# Tuning a minibinder against shikimate dehydrogenase

The target is shikimate dehydrogenase (NADP(+)) from Methanosarcinaceae.

Target sequence: MPNINSVTKSSVSKYGVFGYPVSQSLSPVMQNSAFSKAGLPAVYQAFEVKPEELESSILKAQADGFMGLNLTIPHKEAVLKFDFLNPDSFSKMAGAVNTLRFSNGFIEGFNTDAGGAMLALEYEEIHPAGKKILVIGAGGASRSLSFLFSKIASELKIINRTAERAEKLAADIFSHLPEDLQNKKISGGGFADILNDISNADIILQTTELGMGVYESFSVFDQIPNFCSGEERAVLLKKYLTSDKVVFDIVYHPKETKFLKESRAAGAKTINGMMMLVFQGALAFEIWTGQKSDISVMRQAVLEALDNNQSITTNR

Starting binder sequence: MSLKEKAVEIFKKRGVNIDPDDIVRVMLYRLEPGYNFVVVKLKDRFASVKITDEEYEELKKLKKKE

This is the structural model for those sequences.
């Protein structure tokens, strides 16, 4: 090429996700496909960031010219303690941040998980307003989903292996409800009454890591001492996970967790976390770029990545 | 020059305009040489920028005096 353009430097905007672990995240393939479709010179990468490295890693990302980050397990709650973060009203009240935006001397925090989950339900023509909702888990995803859904559900119960965490989360959520919602039924507990809780609920939200990675062989029922297994469990669950129930597991890899398989075999409508991943990613893309992403491109990128993993497993 | 006035000057050099009357607190971070930060708590938000080793030492001296 002629020397006339020898010092042309294209600016590539930097984005990423911080987690521990994070190597199996599909956010990079999804976001990079959206940036490419939009014609934006950007790169999105996954970074393993240990809990003790989170504060310094966010400041280094600011210094290194990152335009945005996502946060996943275990960072969504911990980030709120840092004196450089400016969370929006929703993420501050929910107590969880999954999205950072870097802008001119400011680090802003947002939560797109809750909106993503809502859009995923709407995509399936499920309308949670006025419904009874059971939330399994008391981590960062549970915080944001429970806070959003507590405002519109008729009743919400959070259950967790450590009952005290669910009870505290329920109390925290209740304390942030507007005055006209203070009669709302928000509660927390352990797994002891899970079958009664399922029976009462219209929608069951699984927000834990059960069913993914090292926990792939587990559902919530495997965490309950002396709970039945095998065919006995399958027969039992048909009484509770009936066709009027919706089971939404936010895990997207594998496509069907053990809990979803059990729920589907019992007769419930099942939804995995794939579209929640897509929609929370689309909301983050809009926060960073000011533009709507191409949902179809993001969805296709995720599907192809999941099918590659499934194809590999099938060929073994 | 006061700690707050110096912080405002430093932020302005990075294109960040802050009102010194809004500064509640000035905080300093040194992660490693060449990776230093000033963070200011404003009335309703925080601002932060990367600063040089020299700027860090200047702010540190001013903070010690106050």
């Amino acid at each position: 090429m002629p020397n006339i353009n020898s010092v042309t430097k294209s600016s590539v905007s930097k984005y990423g996700v911080f987690g521990y672990p994070v190597s199996q995240s599909l956010s990079p393939v999804m976001q990079n496909s959206a940036f490419s479709k939009a014609g934006l010179p950007a790169v999105y990468q996954a970074f393993e960031v240990k809990p003790e490295e989170l504060e310094s890693s966010i400041l280094k990302a600011q210094a290194d010219g990152f335009m945005g980050l996502n946060l996943t397990i275990p960072h969504k709650e911990a980030v709120l303690k840092f004196d450089f973060l400016n969370p929006d009203s929703f993420s501050k009240m929910a107590g969880a941040v999954n999205t950072l935006r870097f802008s001119n001397g400011f680090i802003e925090g947002f939560n797109t998980d809750a909106g993503g989950a809502m859009l995923a339900l709407e995509y399936e023509e499920i309308h949670p307003a006025g419904k009874k909702i059971l939330v399994i888990g008391a981590g960062g995803a549970s915080r944001s989903l429970s806070f959003l859904f507590s405002k519109i559900a008729s009743e919400l119960k959070i259950i967790n292996r450590t009952a005290e965490r669910a009870e505290k989360l329920a109390a925290d959520i209740f304390s942030h409800l507007p005055e006209d919602l203070q009669n709302k039924k928000i509660s927390g507990g352990g797994f002891a009454d899970i079958l009664n809780d399922i029976s009462n609920a219209d929608i069951i939200l699984q927000t834990t890591e059960l069913g993914m990675g090292v926990y792939e062989s587990f559902s919530v029922f495997d965490q309950i001492p002396n709970f039945c297994s095998g065919e006995e469990r399958a027969v039992l669950l048909k009484k509770y996970l009936t066709s009027d129930k919706v089971v939404f597991d936010i895990v997207y890899h594998p496509k069907e967790t053990k809990f979803l398989k059990e729920s589907r075999a019992a007769g419930a409508k099942t939804i995995n976390g794939m579209m929640m991943l897509v929609f929370q990613g689309a909301l983050a893309f809009e926060i960073w770029t000011g533009q709507k992403s191409d949902i179809s491109v993001m969805r296709q990128a995720v599907l192809e990545a999941l099918d590659n993993n499934q194809s590999i497993t099938t060929n073994r | 020059m006061s700690l707050k006035e110096k912080a405002v000057e430093i932020f302005k050099k990075r294109g960040v305009n802050i009102d010194p009357d809004d500064i509640v607190r000035v905080m300093l971070y040194r992660l490693e040489p060449g990776y230093n930060f000033v963070v200011v708590k404003l009335k309703d938000r925080f601002a932060s920028v990367k600063i040089t080793d020299e700027e860090y030492e200047e702010l540190k001296k001013l903070k010690k005096k106050e």

All structures here are computed, and every verdict on binding is a prediction drawn from a modeled interface, not a measurement.

## Round 1: A47H

The binder's A47 sits in its third strand, where its methyl group rests against the target's F106. The mutation A47H puts a polar ring in its place.

This is predicted to destabilize the complex severely, so the starting design remains the running best. The variant has no reliable modeled placement on the target. One possible reason is that the space beside F106 fits a methyl group and little more.

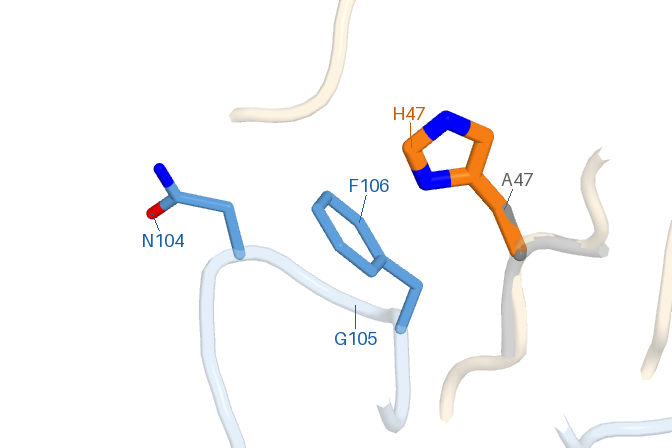
Close-up of A47H near the target's N104, G105 and F106, with the old side chain in gray, the new one in orange and target residues in blue. These views use one predicted model apiece and draw its polar contacts as dashes; the discussion ignores those that don't recur across predictions.

## Round 2: R45F

R45, in the binder loop leading into the third strand, also lies against the target's F106. R45F trades its long, charged side chain for an aromatic one.

The calculation strongly disfavors the change, and it is dropped. No dependable pose emerges. Although aromatic rings often pair well, arginine may suit this spot because it can bend to cover F106 while leaving its charged tip in water.

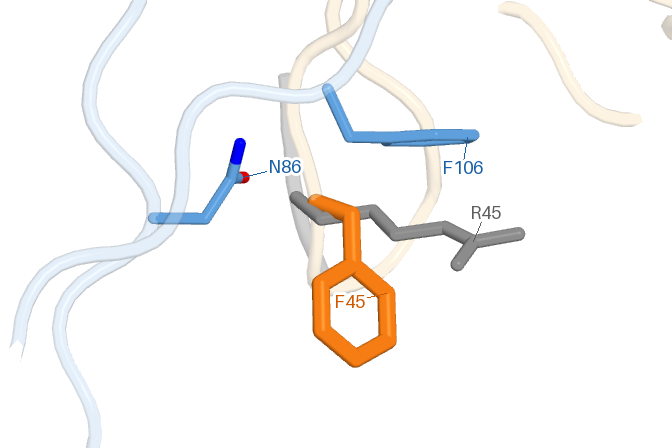
Close-up of R45F with the target's N86 and F106.

## Round 3: V49W

The binder's V49, in the third strand, only grazes the target's Q62 and G105. V49W installs the largest amino acid there.

The variant ranks far worse than the running best, and the model cannot settle on how it docks. Side chains alternate sides along a strand, so V49 points away from the face bearing S48 and K50. Tryptophan may crowd the binder's own interior and distort the strand.

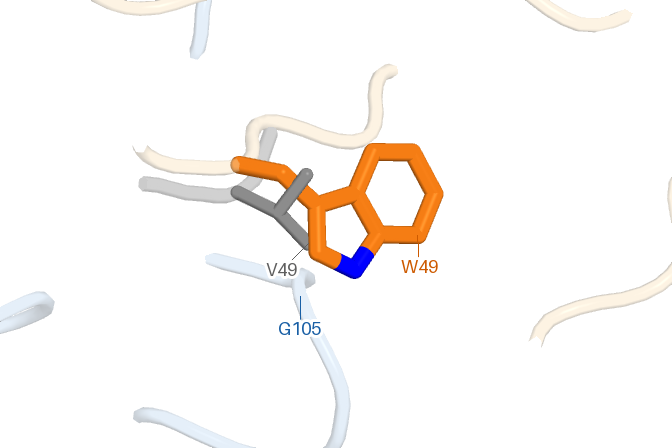
Close-up of V49W with the target's G105.

## Round 4: A47R

A47R replaces the binder's small contact with the target's F106 with a long, flexible, positively charged side chain.

The result is a much poorer predicted binder, and alanine stays. As with histidine, the docking is uncertain. Flexibility apparently does not make up for added bulk, though both replacements also bring polar groups to a nonpolar contact.

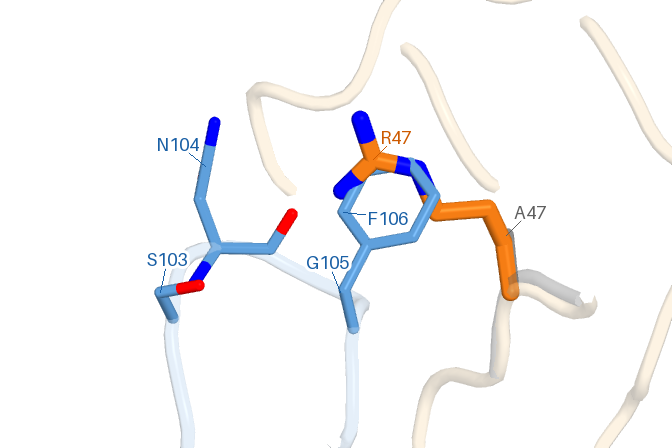
Close-up of A47R, with the variant laid onto the earlier design's pose beside the target's S103, N104, G105 and F106.

## Round 5: A47F

A47F offers the target's F106 a purely hydrophobic ring in place of the binder's alanine methyl group.

It ranks worse than the running best, though by less than histidine or arginine, and is set aside. Again there is no trustworthy pose. Since polar, charged and nonpolar replacements all lose ground, size is the likeliest shared problem, with polarity perhaps adding to the cost.

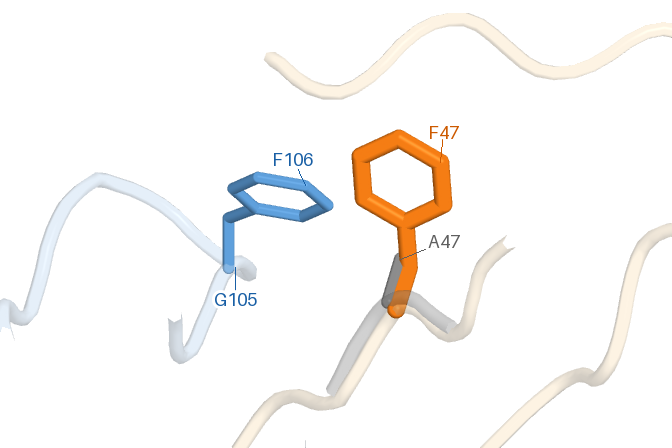
Close-up of A47F with the target's G105 and F106.

## Round 6: R14W

R14 belongs to the binder's first helix and just brushes the target's N104. R14W swaps it for a broad aromatic side chain.

The mutation is disfavored by the calculation, leaving the starting design in front. The tryptophan makes no consistent contact with the target, so its surface adds nothing to the interface. With so little contact to lose, however, the cause of the decline is unclear.

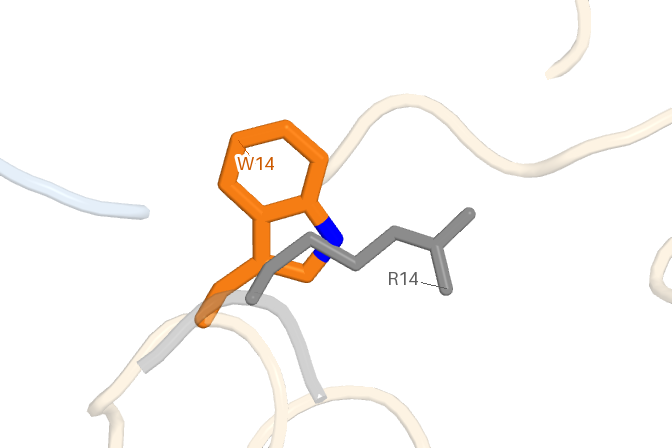
Close-up of R14W, with no target residue near enough to be drawn.

## Round 7: F46L

In the binder's third strand, F46 lays its ring against the target's D83 and F84, while its backbone hydrogen-bonds to the target's N86. F46L keeps the position hydrophobic but removes the ring.

A large destabilization of the complex is predicted, and the mutation is discarded. The variant cannot be placed with confidence. Shorter, branched leucine probably fails to cover the surface that a flat ring spans.

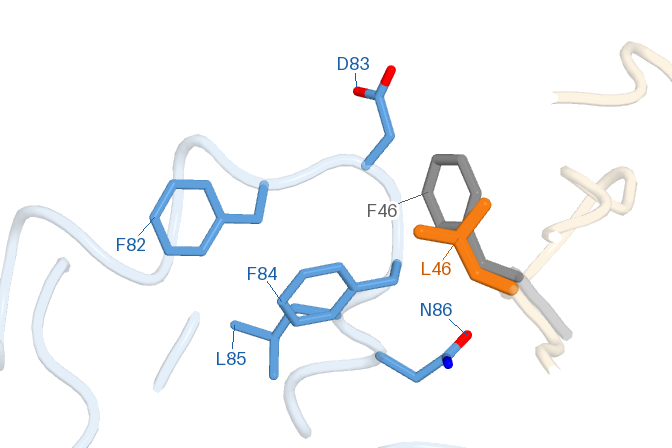
Close-up of F46L with the target's F82, D83, F84, L85 and N86.

## Round 8: F46Y

F46Y adds a hydroxyl group to the binder ring that meets the target's D83 and F84, at the position whose backbone bonds to N86.

This variant ranks better and becomes the running best. Y46 keeps the same packing and the same backbone hydrogen bond, which, together with the leucine result, suggests that the ring matters. No new bond accounts for the gain, but the hydroxyl may make the ring's tip more comfortable near water and the acidic D83.

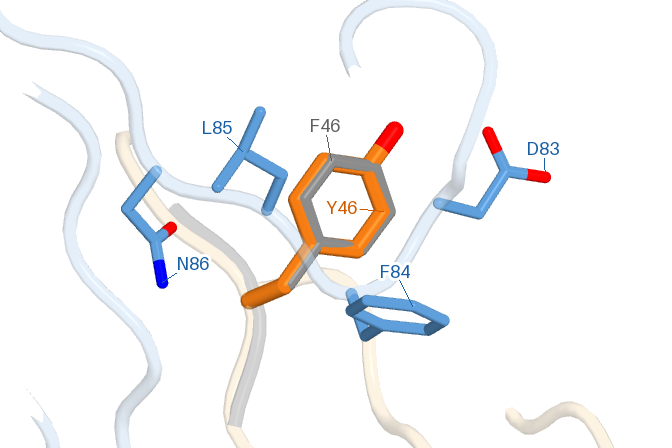
Close-up of F46Y with the target's D83, F84, L85 and N86.

## Round 9: R25Q

R25, in the binder's first strand, forms a salt bridge with the target's D83. R25Q, made in the design carrying F46Y, leaves the position polar but uncharged.

The variant is a far poorer predicted binder, so arginine is retained. The model finds no convincing arrangement of the complex. Glutamine can donate hydrogen bonds, but it is shorter and cannot offset the charge of D83, which likely explains the loss.

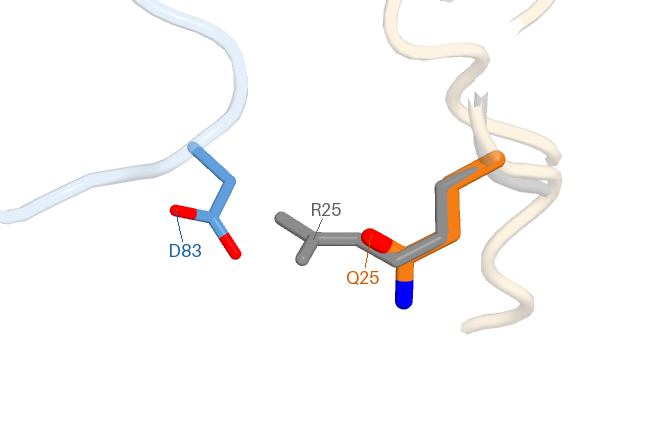
Close-up of R25Q with the target's D83.

## Round 10: L31I

The binder's L31, farther along the first strand, leans on S56 and K60 of a target helix. L31I moves the side chain's branch point closer to the backbone without changing its size.

The calculation favors the mutation, which joins F46Y in the running best. I31 touches the same target residues, so the contacts alone do not explain the improvement. Isoleucine's preference for strands may steady this segment, or its shape may fit the helix more closely.

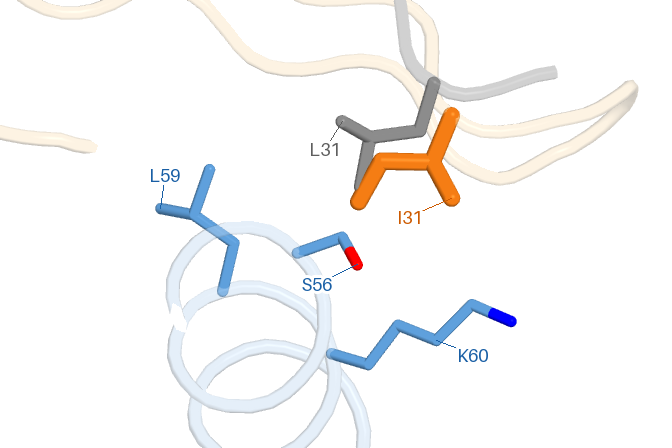
Close-up of L31I with the target's S56, L59 and K60.

## Round 11: F37Q

F37, in the binder's second strand, covers L59 and A63 on that same target helix. F37Q replaces the ring with a polar amide.

The change is predicted to destabilize the complex and is not kept. Q37 still touches L59 and forms hydrogen bonds to its backbone and to the target's Q62, but it loses A63. These bonds apparently do not repay the lost nonpolar coverage, perhaps because an amide already bonds well with water in the unbound state.

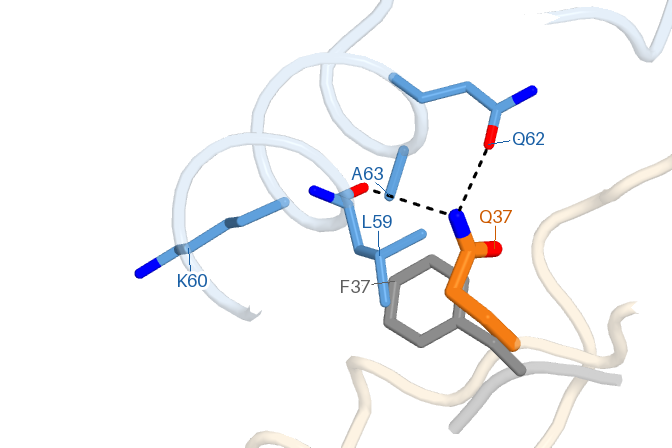
Close-up of F37Q with the target's L59, K60, Q62 and A63.

## Round 12: S48E

S48, in the binder's third strand, hydrogen-bonds to the target's Q62 through both side chain and backbone, and pairs backbone to backbone with the target's G105. S48E introduces a longer, acidic side chain.

It ranks far below the running best, and serine stays. The variant's docking is unresolved. In the earlier pose, glutamate would sit near the target's L59, F84 and I107, largely nonpolar surroundings in which a charge is probably costly to bury.

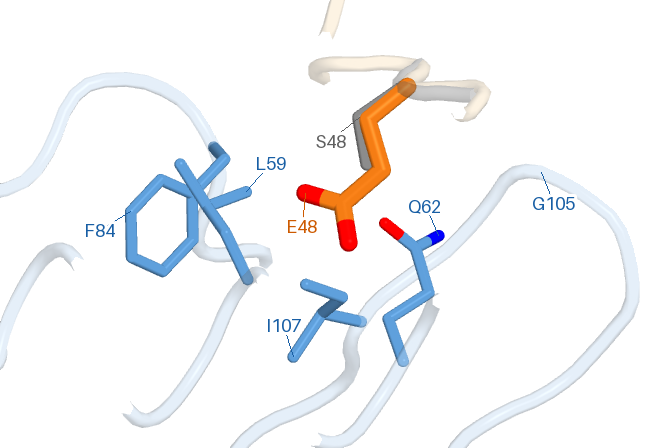
Close-up of S48E, with the variant laid onto the earlier design's pose beside the target's L59, Q62, F84, G105 and I107.

## Round 13: R25Y

R25Y exchanges the binder arginine that pairs with the target's D83 for a tyrosine, which has a long reach and a hydroxyl tip.

The calculation disfavors this heavily, and the running best is unchanged. Y25 holds no lasting contact with the target. Two quite different neutral residues have now fared badly here, suggesting that D83 needs a positive partner.

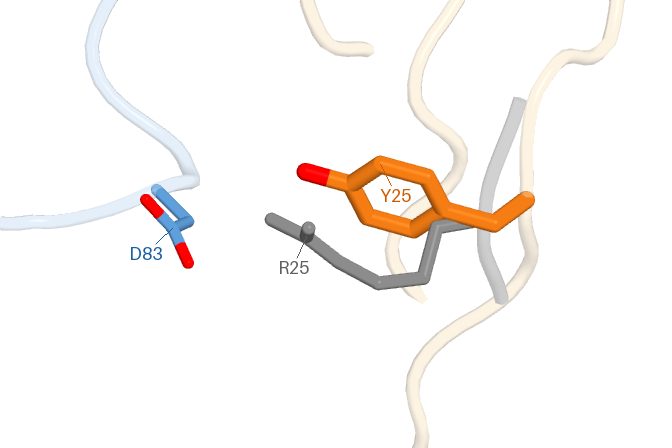
Close-up of R25Y with the target's D83.

## Round 14: Y29K

Y29, in the binder's first strand, rests on the target's L59. Y29K replaces that aromatic side chain with a flexible, positively charged one.

The mutation is predicted to stabilize the complex greatly, and it is carried forward with F46Y and L31I. K29 forms salt bridges with the target's E55 and D83, while the binder's R25 gives up its own bridge to D83. Lysine seems to be well placed to serve both acids, which tyrosine could not neutralize. This also refines the lesson of position 25: what appears to count is a positive charge at D83, and another position can supply it.

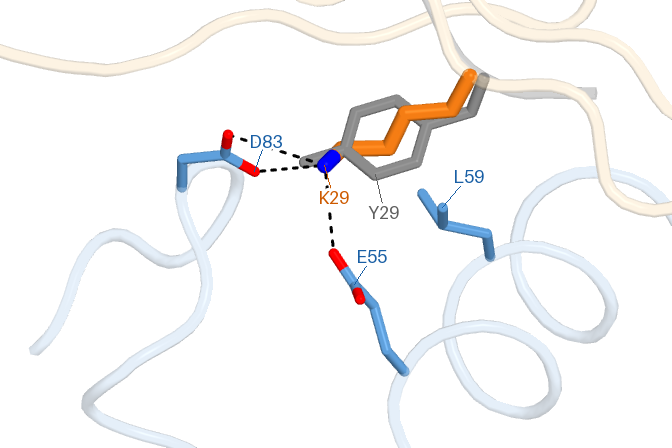
Close-up of Y29K with the target's E55, L59 and D83.

## Round 15: F37L

With K29 in place, F37L substitutes a smaller, branched hydrophobic residue for the binder ring that spans the target's L59 and A63.

The variant ranks much worse and goes no further. L37 keeps contact with L59 but not A63, and the binder's K29 now also touches L59. Hydrophobic character alone is evidently not enough, and leucine may have the wrong shape for this stretch of helix.

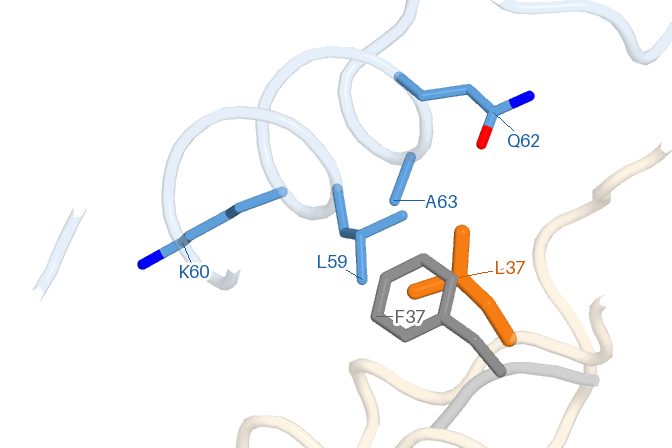
Close-up of F37L with the target's L59, K60, Q62 and A63.

## Round 16: F37M

F37M tries an unbranched, flexible hydrophobic side chain in place of the binder ring over the target's L59 and A63.

Predicted binding is essentially unchanged, so the running best keeps phenylalanine. M37 touches L59 and loses A63, and K29 again picks up L59. This is the same pattern as with leucine, so the contacts cannot explain the gap between them, and losing A63 is not decisive by itself. Methionine may mold to the surface better than leucine while avoiding glutamine's polarity.

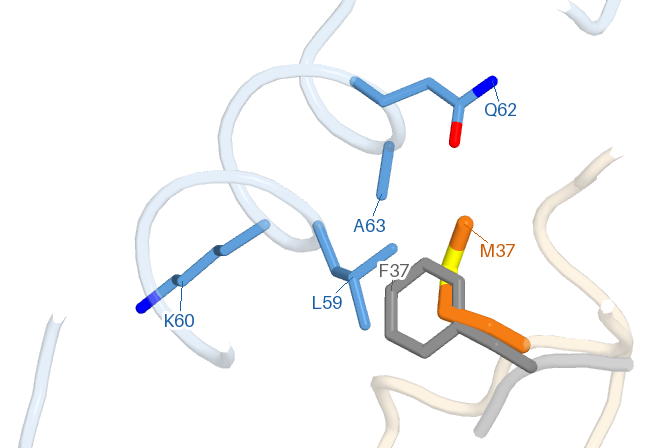
Close-up of F37M with the target's L59, K60, Q62 and A63.

## Round 17: S48L

S48L puts a larger, nonpolar side chain on the binder serine that hydrogen-bonds to the target's Q62 and G105.

The calculation has no clear preference between the two, and serine remains. L48 loses the hydrogen bonds to Q62 but keeps the backbone pairing with G105 and nestles against the target's Q62, F84, F106 and I107. The binder's V16 also gains contact with G105. New packing appears to balance the lost bonds, and since leucine fits, glutamate's trouble was more likely charge than size.

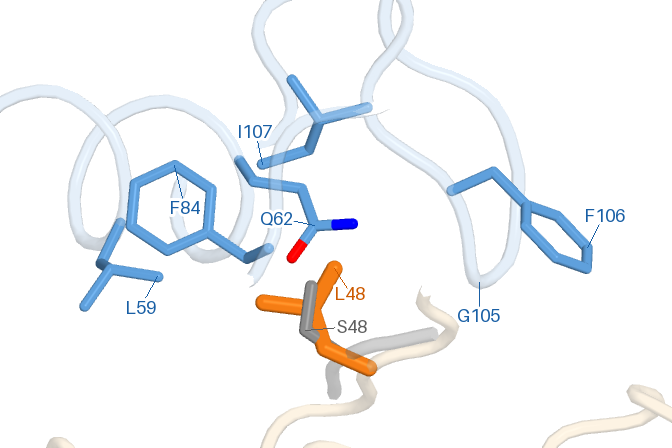
Close-up of S48L with the target's L59, Q62, F84, G105, F106 and I107.

## The overall best design

The best design combines F46Y, L31I and Y29K, with Y29K giving the largest step. It is a far better predicted binder than the starting design, and its interface is modeled with confidence.

Final binder sequence: MSLKEKAVEIFKKRGVNIDPDDIVRVMLKRIEPGYNFVVVKLKDRYASVKITDEEYEELKKLKKKE

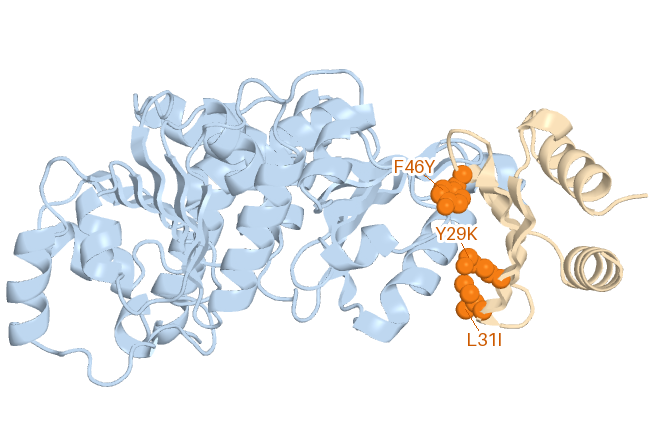
The whole final complex, with the target in pale blue, the binder in pale orange and the side chains that differ from the start as orange spheres.

## What this target wants from a binder

The predictions favor a binder that lays its strands across the target helix running from E55 to D64 and the neighboring segments D83 to N86 and N104 to I107. The target's acidic E55 and D83 call for a positive partner, best supplied here by lysine at binder position 29. Removing the charge at position 25 is strongly disfavored without that lysine and is untested with it.

For packing, the calculations prefer an aromatic ring at binder position 46 against the target's D83 and F84, with tyrosine ahead of phenylalanine. They favor isoleucine at 31 against the helix, and phenylalanine or methionine at 37 over L59. Beside the target's F106, they favor keeping the binder's small A47 and flexible R45. Position 48 accepts serine or leucine, both of which preserve backbone pairing with the target's G105.

The modeled interface also includes binder residues that were never varied. E32 forms a salt bridge with the target's K60, Y35 hydrogen-bonds to D64, and V16, M27, V39 and K50 add packing.

The predictions argue against bulk at binder position 47, tryptophan at 14 or 49, phenylalanine at 45, leucine at 37 or 46, glutamine at 37 and glutamate at 48.